The target is ComD, the histidine kinase of the competence regulon, from Streptococcus; the sequence may be one domain of it.

Target: MDQLTNPILASFLSNRIVGTRSAHIDITINISPKFGEVPLSDLDLYQLLQTSDKAVLKHLRPDTKIHSSYLQMDHSQLFVVELPVLTDSVSKDKELNDLVKTLPNVDYRVGFHEGYLIQIIEVFEPGY

Starting design, a 63-residue minibinder: MKEEELEELEEQFKSLMKSLGRIYKRLKKSDDEENQKIAVFLEKVMKKLKEQFEEEVEEEEEQ

In silico complex, binder last:
Amino acid sequence: MDQLTNPILASFLSNRIVGTRSAHIDITINISPKFGEVPLSDLDLYQLLQTSDKAVLKHLRPDTKIHSSYLQMDHSQLFVVELPVLTDSVSKDKELNDLVKTLPNVDYRVGFHEGYLIQIIEVFEPGY
Amino acid sequence: MKEEELEELEEQFKSLMKSLGRIYKRLKKSDDEENQKIAVFLEKVMKKLKEQFEEEVEEEEEQ
Repeated sequence: MDQLTNPILASFLSNRIVGTRSAHIDITINISPKFGEVPLSDLDLYQLLQTSDKAVLKHLRPDTKIHSSYLQMDHSQLFVVELPVLTDSVSKDKELNDLVKTLPNVDYRVGFHEGYLIQIIEVFEPGY
Repeated sequence: MKEEELEELEEQFKSLMKSLGRIYKRLKKSDDEENQKIAVFLEKVMKKLKEQFEEEVEEEEEQ
């Protein structure tokens, strides 16, 4: 956690991690060495992360382990989340998908196999 | 560079690769086309992460 240099991201994760620990939810967050500034305004970044968490929280159960990875790519930043779910299928979250459509440099993908949801958000550098 | 910083970097890399590898293996088993596209994408991501780790180690040794 002390690898996070973005204060908006750090504050967001601190608030959410504390809340999920109170509900006995285990979150593991992995951050790549070069993960840094996300090319979004502070407001857009906060809204994206909050809505992303909301989409994930709909699937949470007690004692769920959530694995998150924050990664730097050549021209983008990735937010990858993996968690178990009890449904037999999962699709894109409506609210998150609607938000992403308003953000021209953000991509949103959902994978699902054998009871695991994989959510991937990619934020591209503008103008490239 | 302090030995503690290099050990933290190595642990960070191992944890990321383990997490991404687990996701990759899970999605690669699926017949679903979107899952397969994500698996191919994650293969690219893991390759890039390895390059980043190697570069970060070199930069730390040069300072």

Every structure and every binding effect described here was computed, and none was measured.

## Trial 1: Leu16→Tyr + Leu20→Ile + Arg22→Tyr

All three changes sit on the binder's helix 1. Leu16 rests on the target's Asn30 and Ser32, and Leu20 on its Leu71. Arg22 hydrogen-bonds to His67 and forms a salt bridge with Glu82. Together the changes are predicted to be very harmful, and the model finds no reliable placement for the new side chains. Tyr22 cannot replace arginine's positive charge, which may contribute, but the trial cannot separate the three. The working design stays as it was.

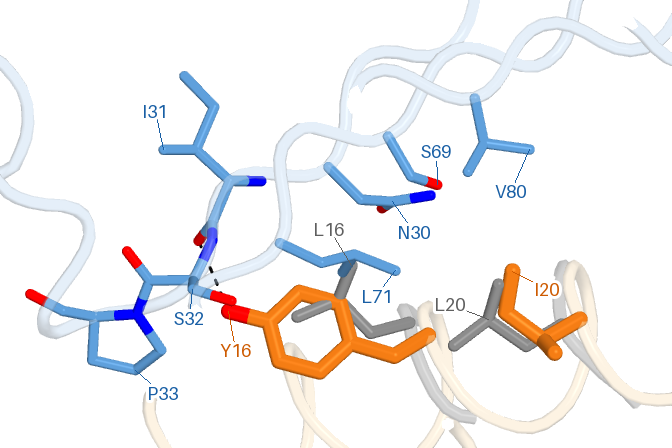
Leu16→Tyr and Leu20→Ile near target residues Asn30, Ser32 and Leu71, with the old side chains in gray, the new in orange and the target in blue. Throughout, dashed lines are the polar contacts of just the one model drawn; some don't hold up in repeat predictions, and the text doesn't count them.

## Trial 2: Ile23→Lys

Ile23, on helix 1, touches the target's Glu82 and Ile118. The change is predicted to be harmless: binding comes out about level with the working design, which is kept. Lys23 holds both contacts and adds the target's Val80. A positive charge near Glu82 is plausible chemistry, but the nonpolar Val80 and Ile118 offer it nothing, so gain and cost may cancel.

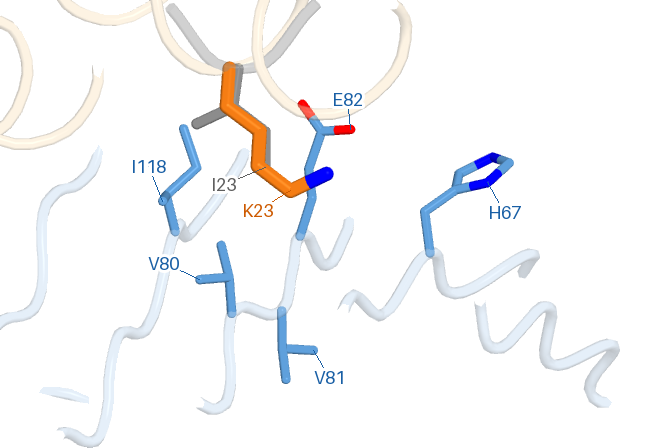
Ile23→Lys beside target residues Val80, Glu82 and Ile118.

## Trial 3: Lys29→Met

Lys29 lies near the end of helix 1, where it only grazes the target's His113. Replacing it with methionine makes next to no difference to predicted binding, and the change is not carried forward. Met29 makes the same slight contact, while the binder's Arg26 loses its own contact with His113. A side chain that touches so little probably has little to give or lose.

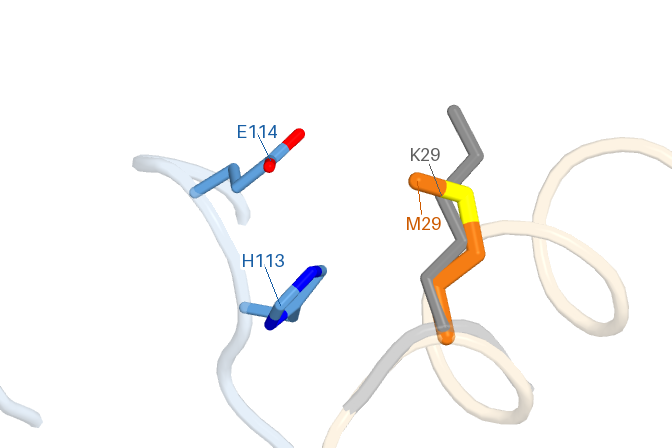
Lys29→Met near target residues His113 and Glu114.

## Trial 4: Ile38→Met + Phe41→Val + Glu55→Tyr

These changes are on helix 2. Ile38 lies against the target's Arg109. Phe41 covers Leu78, Arg109, Ile120 and Glu122, and Glu55 forms a salt bridge with Lys34. The trio scores far below the working design, which remains in place, and no dependable pose emerges. Valine is smaller than phenylalanine, and tyrosine lacks the charge to pair with Lys34. Either loss could matter, but the trial does not say which does.

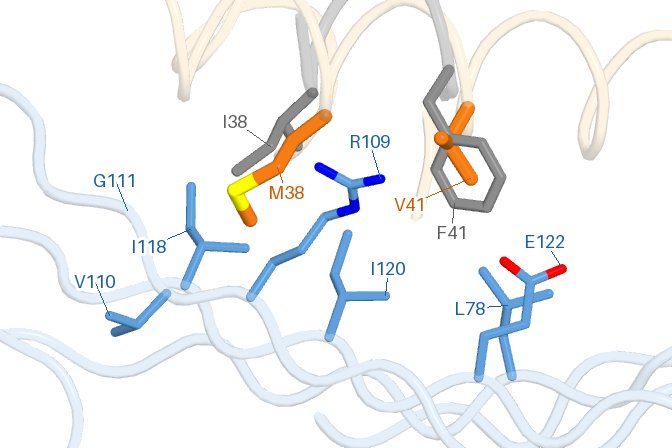
Ile38→Met and Phe41→Val near target residues Leu78, Arg109, Val110 and Ile120.

## Trial 5: Leu49→Asp

Leu49, midway along helix 2, makes only a faint contact with the target's Ser32. With aspartate here, predicted binding is much weaker, and leucine stays. The model gives Asp49 no trustworthy position. So slight a starting contact does not explain so large a drop, and the cause is left open.

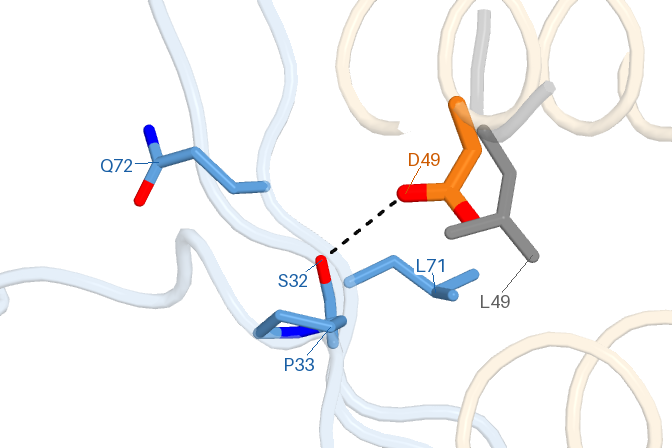
Leu49→Asp near target residues Ser32, Pro33, Leu71 and Gln72.

## Trial 6: Lys29→Asn

This trial returns to Lys29 and its glancing contact with the target's His113. Asparagine is predicted to be harmless, scoring about even with the working design, which does not change. Asn29 still just grazes His113. As with methionine in trial 3, the likely reason is that this position takes little part in the interface.

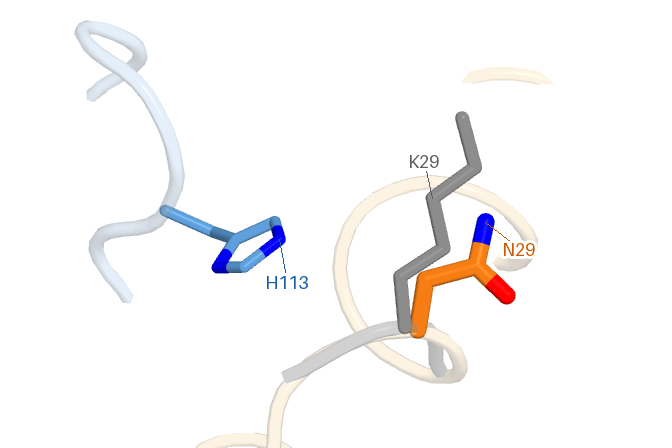
Lys29→Asn near target residue His113.

## Trial 7: Ile23→Met

Ile23 again starts out against the target's Glu82 and Ile118. Methionine is predicted to be helpful: the design scores above the previous one, and Met23 is carried forward. It keeps both contacts and adds Val80. Lys23 in trial 2 also touched Val80 without a gain, so reach alone is not enough. A long side chain that is also nonpolar probably suits Val80 and Ile118 better.

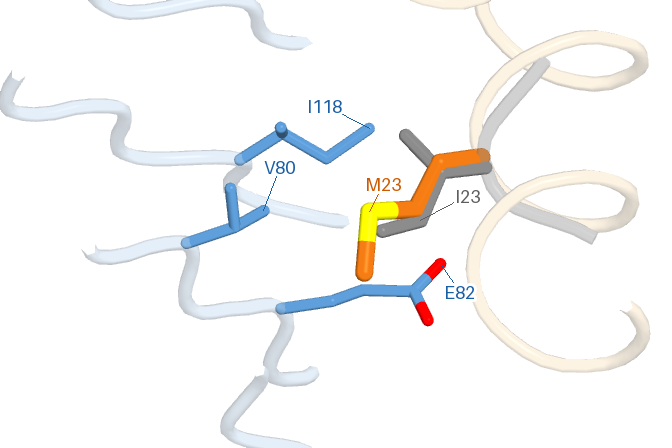
Ile23→Met beside target residues Val80, Glu82 and Ile118.

## Trial 8: Leu16→Phe

In the working design, Leu16 touches the target's Asn30, Ser32, Ser69 and Leu71. Phenylalanine leaves predicted binding about where it was, so leucine is kept. Phe16 retains all four contacts and adds Ile31, while the binder's Phe41, on the other helix, loses Glu122. The larger ring finds more surface, but part of that surface is polar, which may be why it earns nothing.

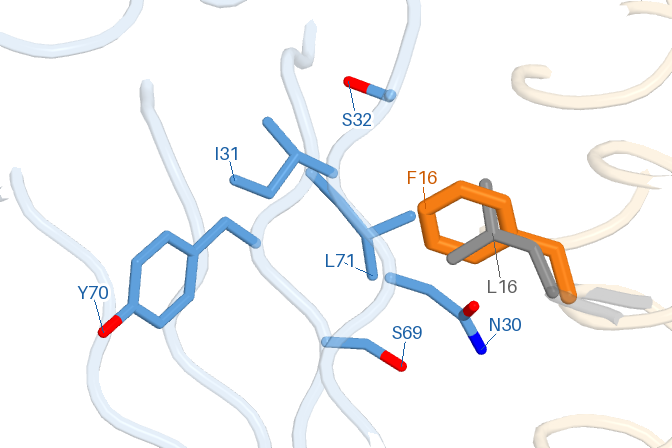
Leu16→Phe near target residues Asn30, Ile31, Ser32, Ser69 and Leu71.

## Trial 9: Ile38→Ala

Ile38, on helix 2, lies against the target's Arg109 and Val110. Cutting it back to alanine is predicted to be very harmful, and isoleucine stays. Ala38 has no lasting contact with the target, and new contacts from the binder's Leu42 and Lys44 do not make up for it. Here a single change isolates the effect: the likely cause is the loss of nonpolar bulk.

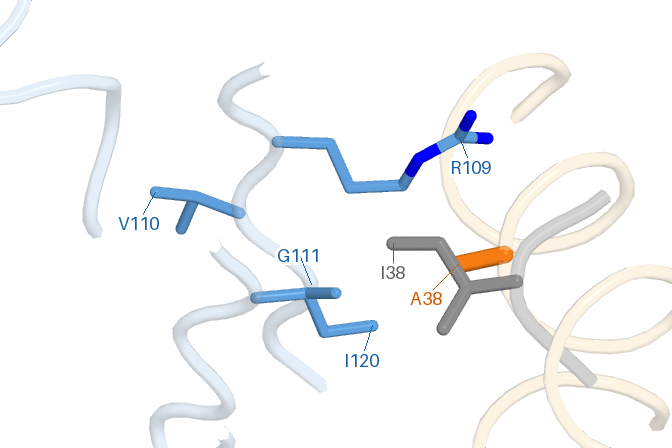
Ile38→Ala near target residues Arg109, Val110 and Ile120.

## Trial 10: Glu34→Asp + Leu49→Glu + Glu56→Leu

All three positions are on helix 2. Glu34 skims the target's Arg109 and Val110, Leu49 touches Leu71, and Glu56 touches Pro33 and pairs with Lys34. Predicted binding is stronger with the three together, and all are carried forward. Asp34 loses its contact, Glu49 hydrogen-bonds to Ser32, and Leu56 keeps Pro33 and Lys34 without the salt bridge. Leucine may suit the nonpolar Pro33, though credit cannot be divided. Glu49 is accepted in this company, whereas Asp49 alone, in an earlier background, was not.

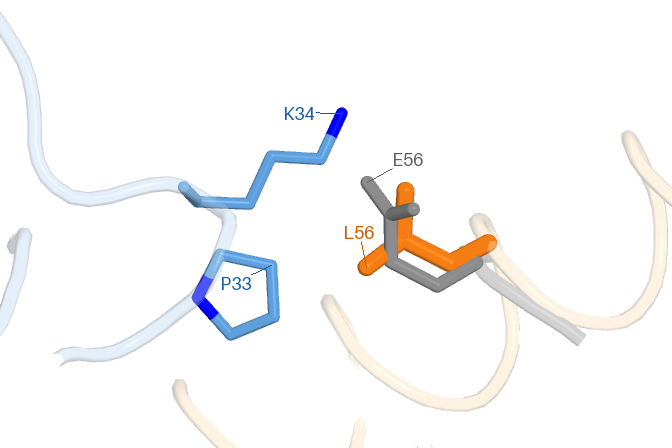
Glu56→Leu near target residues Pro33 and Lys34.

## Trial 11: Lys48→Arg

Lys48, on helix 2, touches the target's Met73 and forms a salt bridge with Asp74. Arginine scores level with lysine, and the working design keeps Lys48. Arg48 preserves both interactions. Since either residue brings a positive charge to Asp74, the match in outcome is no surprise.

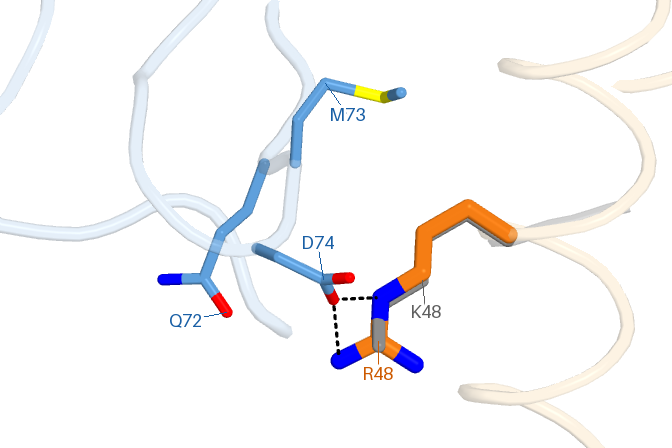
Lys48→Arg near target residues Gln72, Met73 and Asp74.

## Trial 12: Phe41→Ile + Gln52→Asp + Glu59→Asp

Phe41 spans the target's Leu78, Arg109, Ile120 and Glu122. Gln52 touches Lys34 and hydrogen-bonds to the backbone of Gln72, and Glu59 is only just within reach of Lys34. As a set, the changes are predicted to be harmless, and none is kept. Ile41 retains only Arg109, Asp52 gives up its hydrogen bond for a salt bridge with Lys34, and Asp59 drops away. The new charge pairing may offset what the smaller Ile41 loses.

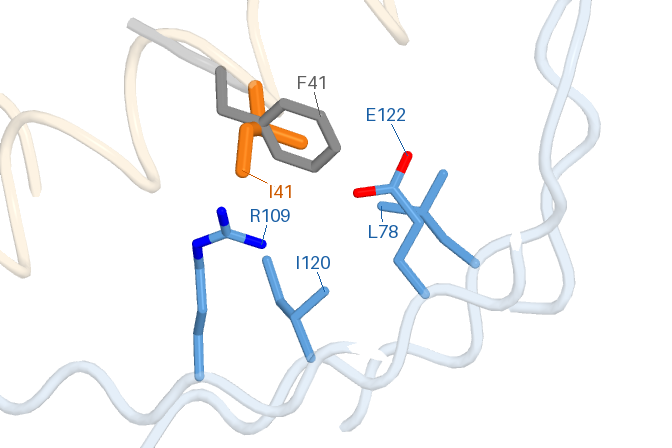
Phe41→Ile near target residues Leu78, Arg109, Ile120 and Glu122.

## Trial 13: Leu16→Ser

Leu16 now touches the target's Asn30, Ser32 and Leu71. Serine barely shifts predicted binding, and leucine remains. Ser16 only brushes Asn30 and Leu71, and the binder's Glu49 loses its hydrogen bond to Ser32. Trial 8 made this side chain larger and this one makes it smaller, with the same result, so the position probably contributes little.

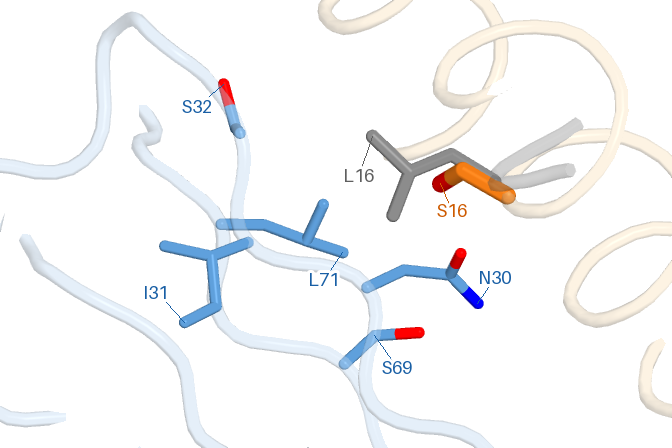
Leu16→Ser near target residues Asn30, Ser32, Ser69 and Leu71.

## Trial 14: Ser19→Asp

Ser19, on helix 1, lies close to the target's Asn30, His67 and Ser69 but touches them only lightly. Aspartate is predicted to be helpful, and Asp19 joins the working design. It hydrogen-bonds to both Asn30 and His67 and rests against His67. A charged, strongly polar side chain probably suits these polar neighbors better than a small hydroxyl.

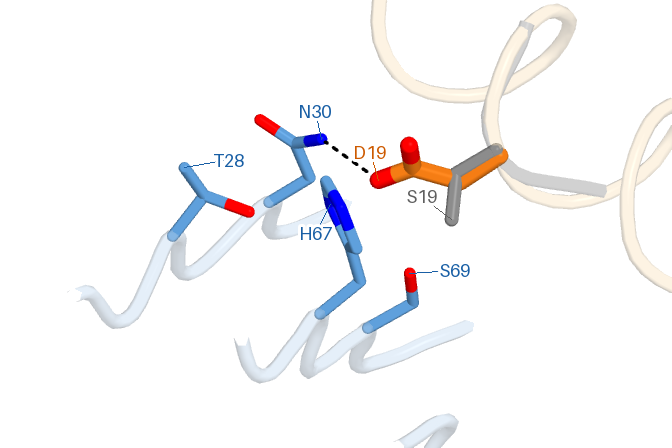
Ser19→Asp near target residues Asn30, His67 and Ser69.

## Trial 15: Leu16→Ile

Leu16 is in contact with the target's Asn30 and Ser32. Isoleucine comes out about equal in predicted binding, so leucine is kept. Ile16 holds both contacts and adds Leu71. Elsewhere, gains and losses are mixed: the binder's Gln12 gains a hydrogen bond to the backbone of Ile31, while Arg22 loses its own to His67. Swapping one nonpolar side chain for another of equal size would be expected to change little.

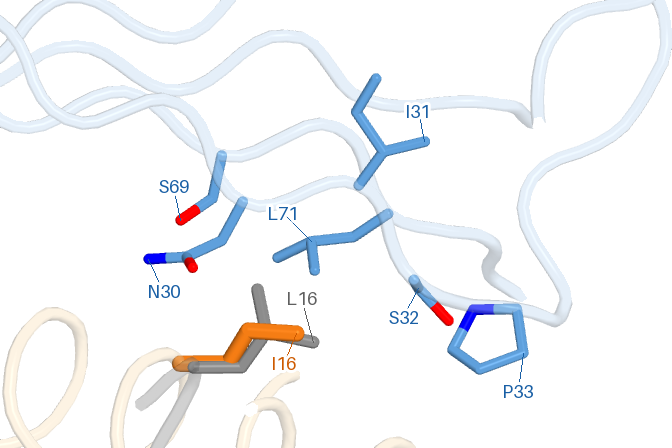
Leu16→Ile near target residues Asn30, Ser32 and Leu71.

## Trial 16: Gln52→Thr

Gln52, on helix 2, now touches only the target's Lys34. Threonine matches it in predicted binding, and glutamine stays. Thr52 keeps the Lys34 contact, and the binder's Gln12 picks up Ile31 and Pro33. Both side chains are polar and uncharged, which fits the small effect.

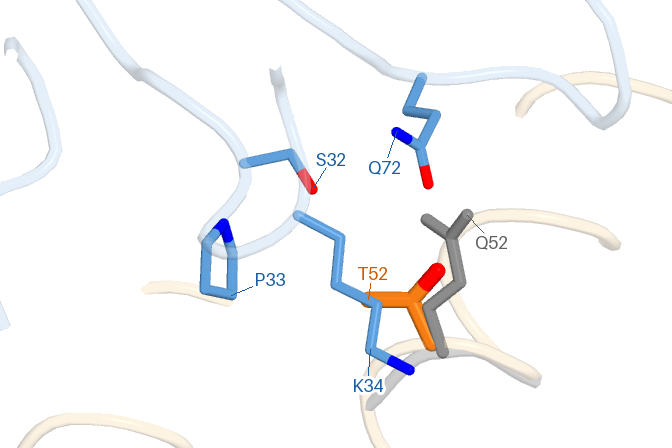
Gln52→Thr near target residues Pro33, Lys34 and Gln72.

## Trial 17: Met1→Ser + Gln12→Leu + Leu16→Ile

Met1 has no steady contact with the target. Gln12, on helix 1, only brushes its Gln3 and Pro33, and Leu16 touches Asn30 and Ser32. The combination scores above the working design, and all three changes are carried forward. Leu12 settles against Asn30 and Pro33, Ile16 against Asn30 and Leu71, and Ser1 still touches nothing. Leu16→Ile alone was neutral in trial 15, so the gain probably needs one or both of the others. Leucine against Pro33 is a reasonable candidate, but no trial isolates it.

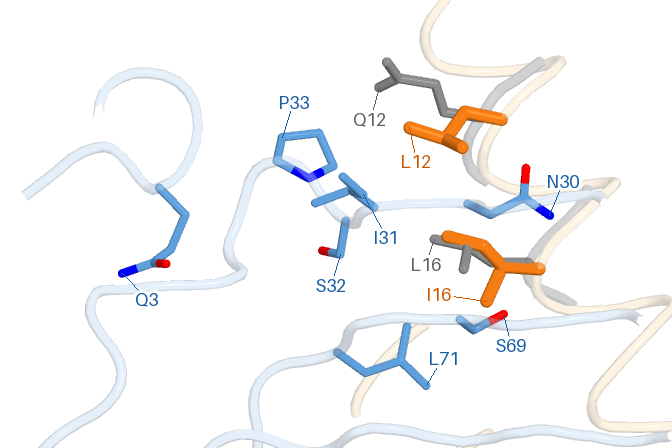
Gln12→Leu and Leu16→Ile near target residues Asn30, Pro33 and Leu71.

## Trial 18: Ile16→Leu + Arg22→Met + Lys44→His

Ile16 touches the target's Asn30 and Leu71, Arg22 touches His67 and pairs with Glu82, and Lys44 lies on Met73. Predicted binding is much weaker with all three changed, and the working design stands. Leu16 and His44 keep their contacts, but Met22 loses the salt bridge and only skims Glu82. That lost charge pairing is the likeliest cause, though it was not tested alone.

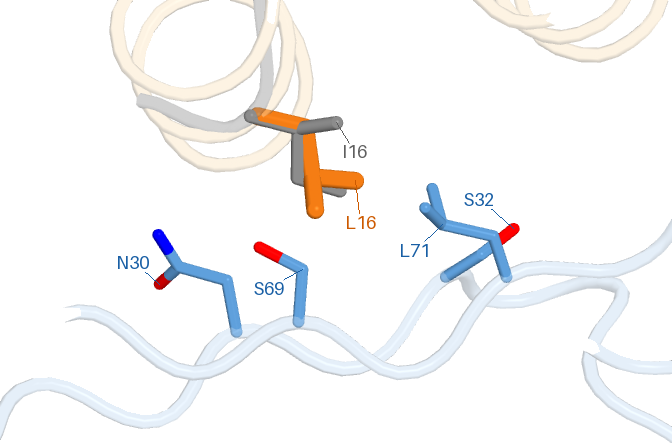
Ile16→Leu near target residues Asn30, Ser32 and Leu71.

## The best design

The best design overall is the one from trial 17, predicted to bind far better than the start. It carries Met1→Ser, Gln12→Leu, Leu16→Ile, Ser19→Asp, Ile23→Met, Glu34→Asp, Leu49→Glu and Glu56→Leu.

Final design: SKEEELEELEELFKSIMKDLGRMYKRLKKSDDEDNQKIAVFLEKVMKKEKEQFEELVEEEEEQ

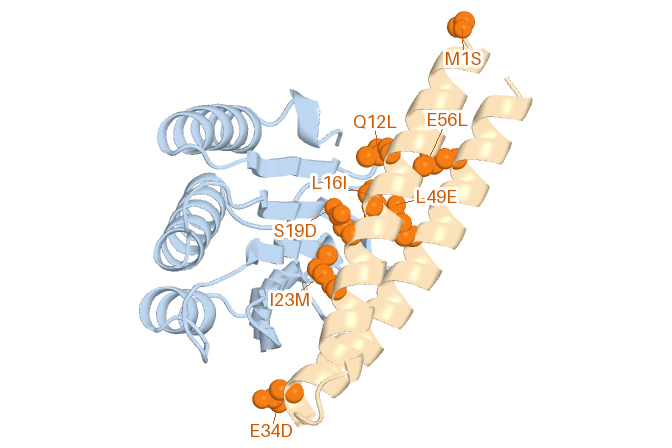
The whole final complex, with the target in pale blue, the binder in pale orange and the side chains that differ from the start as orange spheres.

## What this target wants from a binder

The predictions favor nonpolar side chains over the target's nonpolar patches. Position 23 wants a long one, methionine, against Val80 and Ile118. Position 38 needs bulk: isoleucine works against Arg109 and Val110, and alanine is costly. Leucines at 12 and 56, near Pro33, appear only in successful combinations, so their own worth is unproven.

Charge should answer charge. Arg22 faces Glu82, and both sets of changes that removed it fared far worse, though never by that change alone. At 48, lysine and arginine serve equally well opposite Asp74. At 19, aspartate suits Asn30 and His67.

Positions 16, 29 and 52 look forgiving, since every single change tried there was neutral. Position 49 calls for caution: aspartate alone was very harmful, yet glutamate was accepted alongside other changes. Above all, the predictions advise against trimming Ile38 or giving up the positive charge at 22.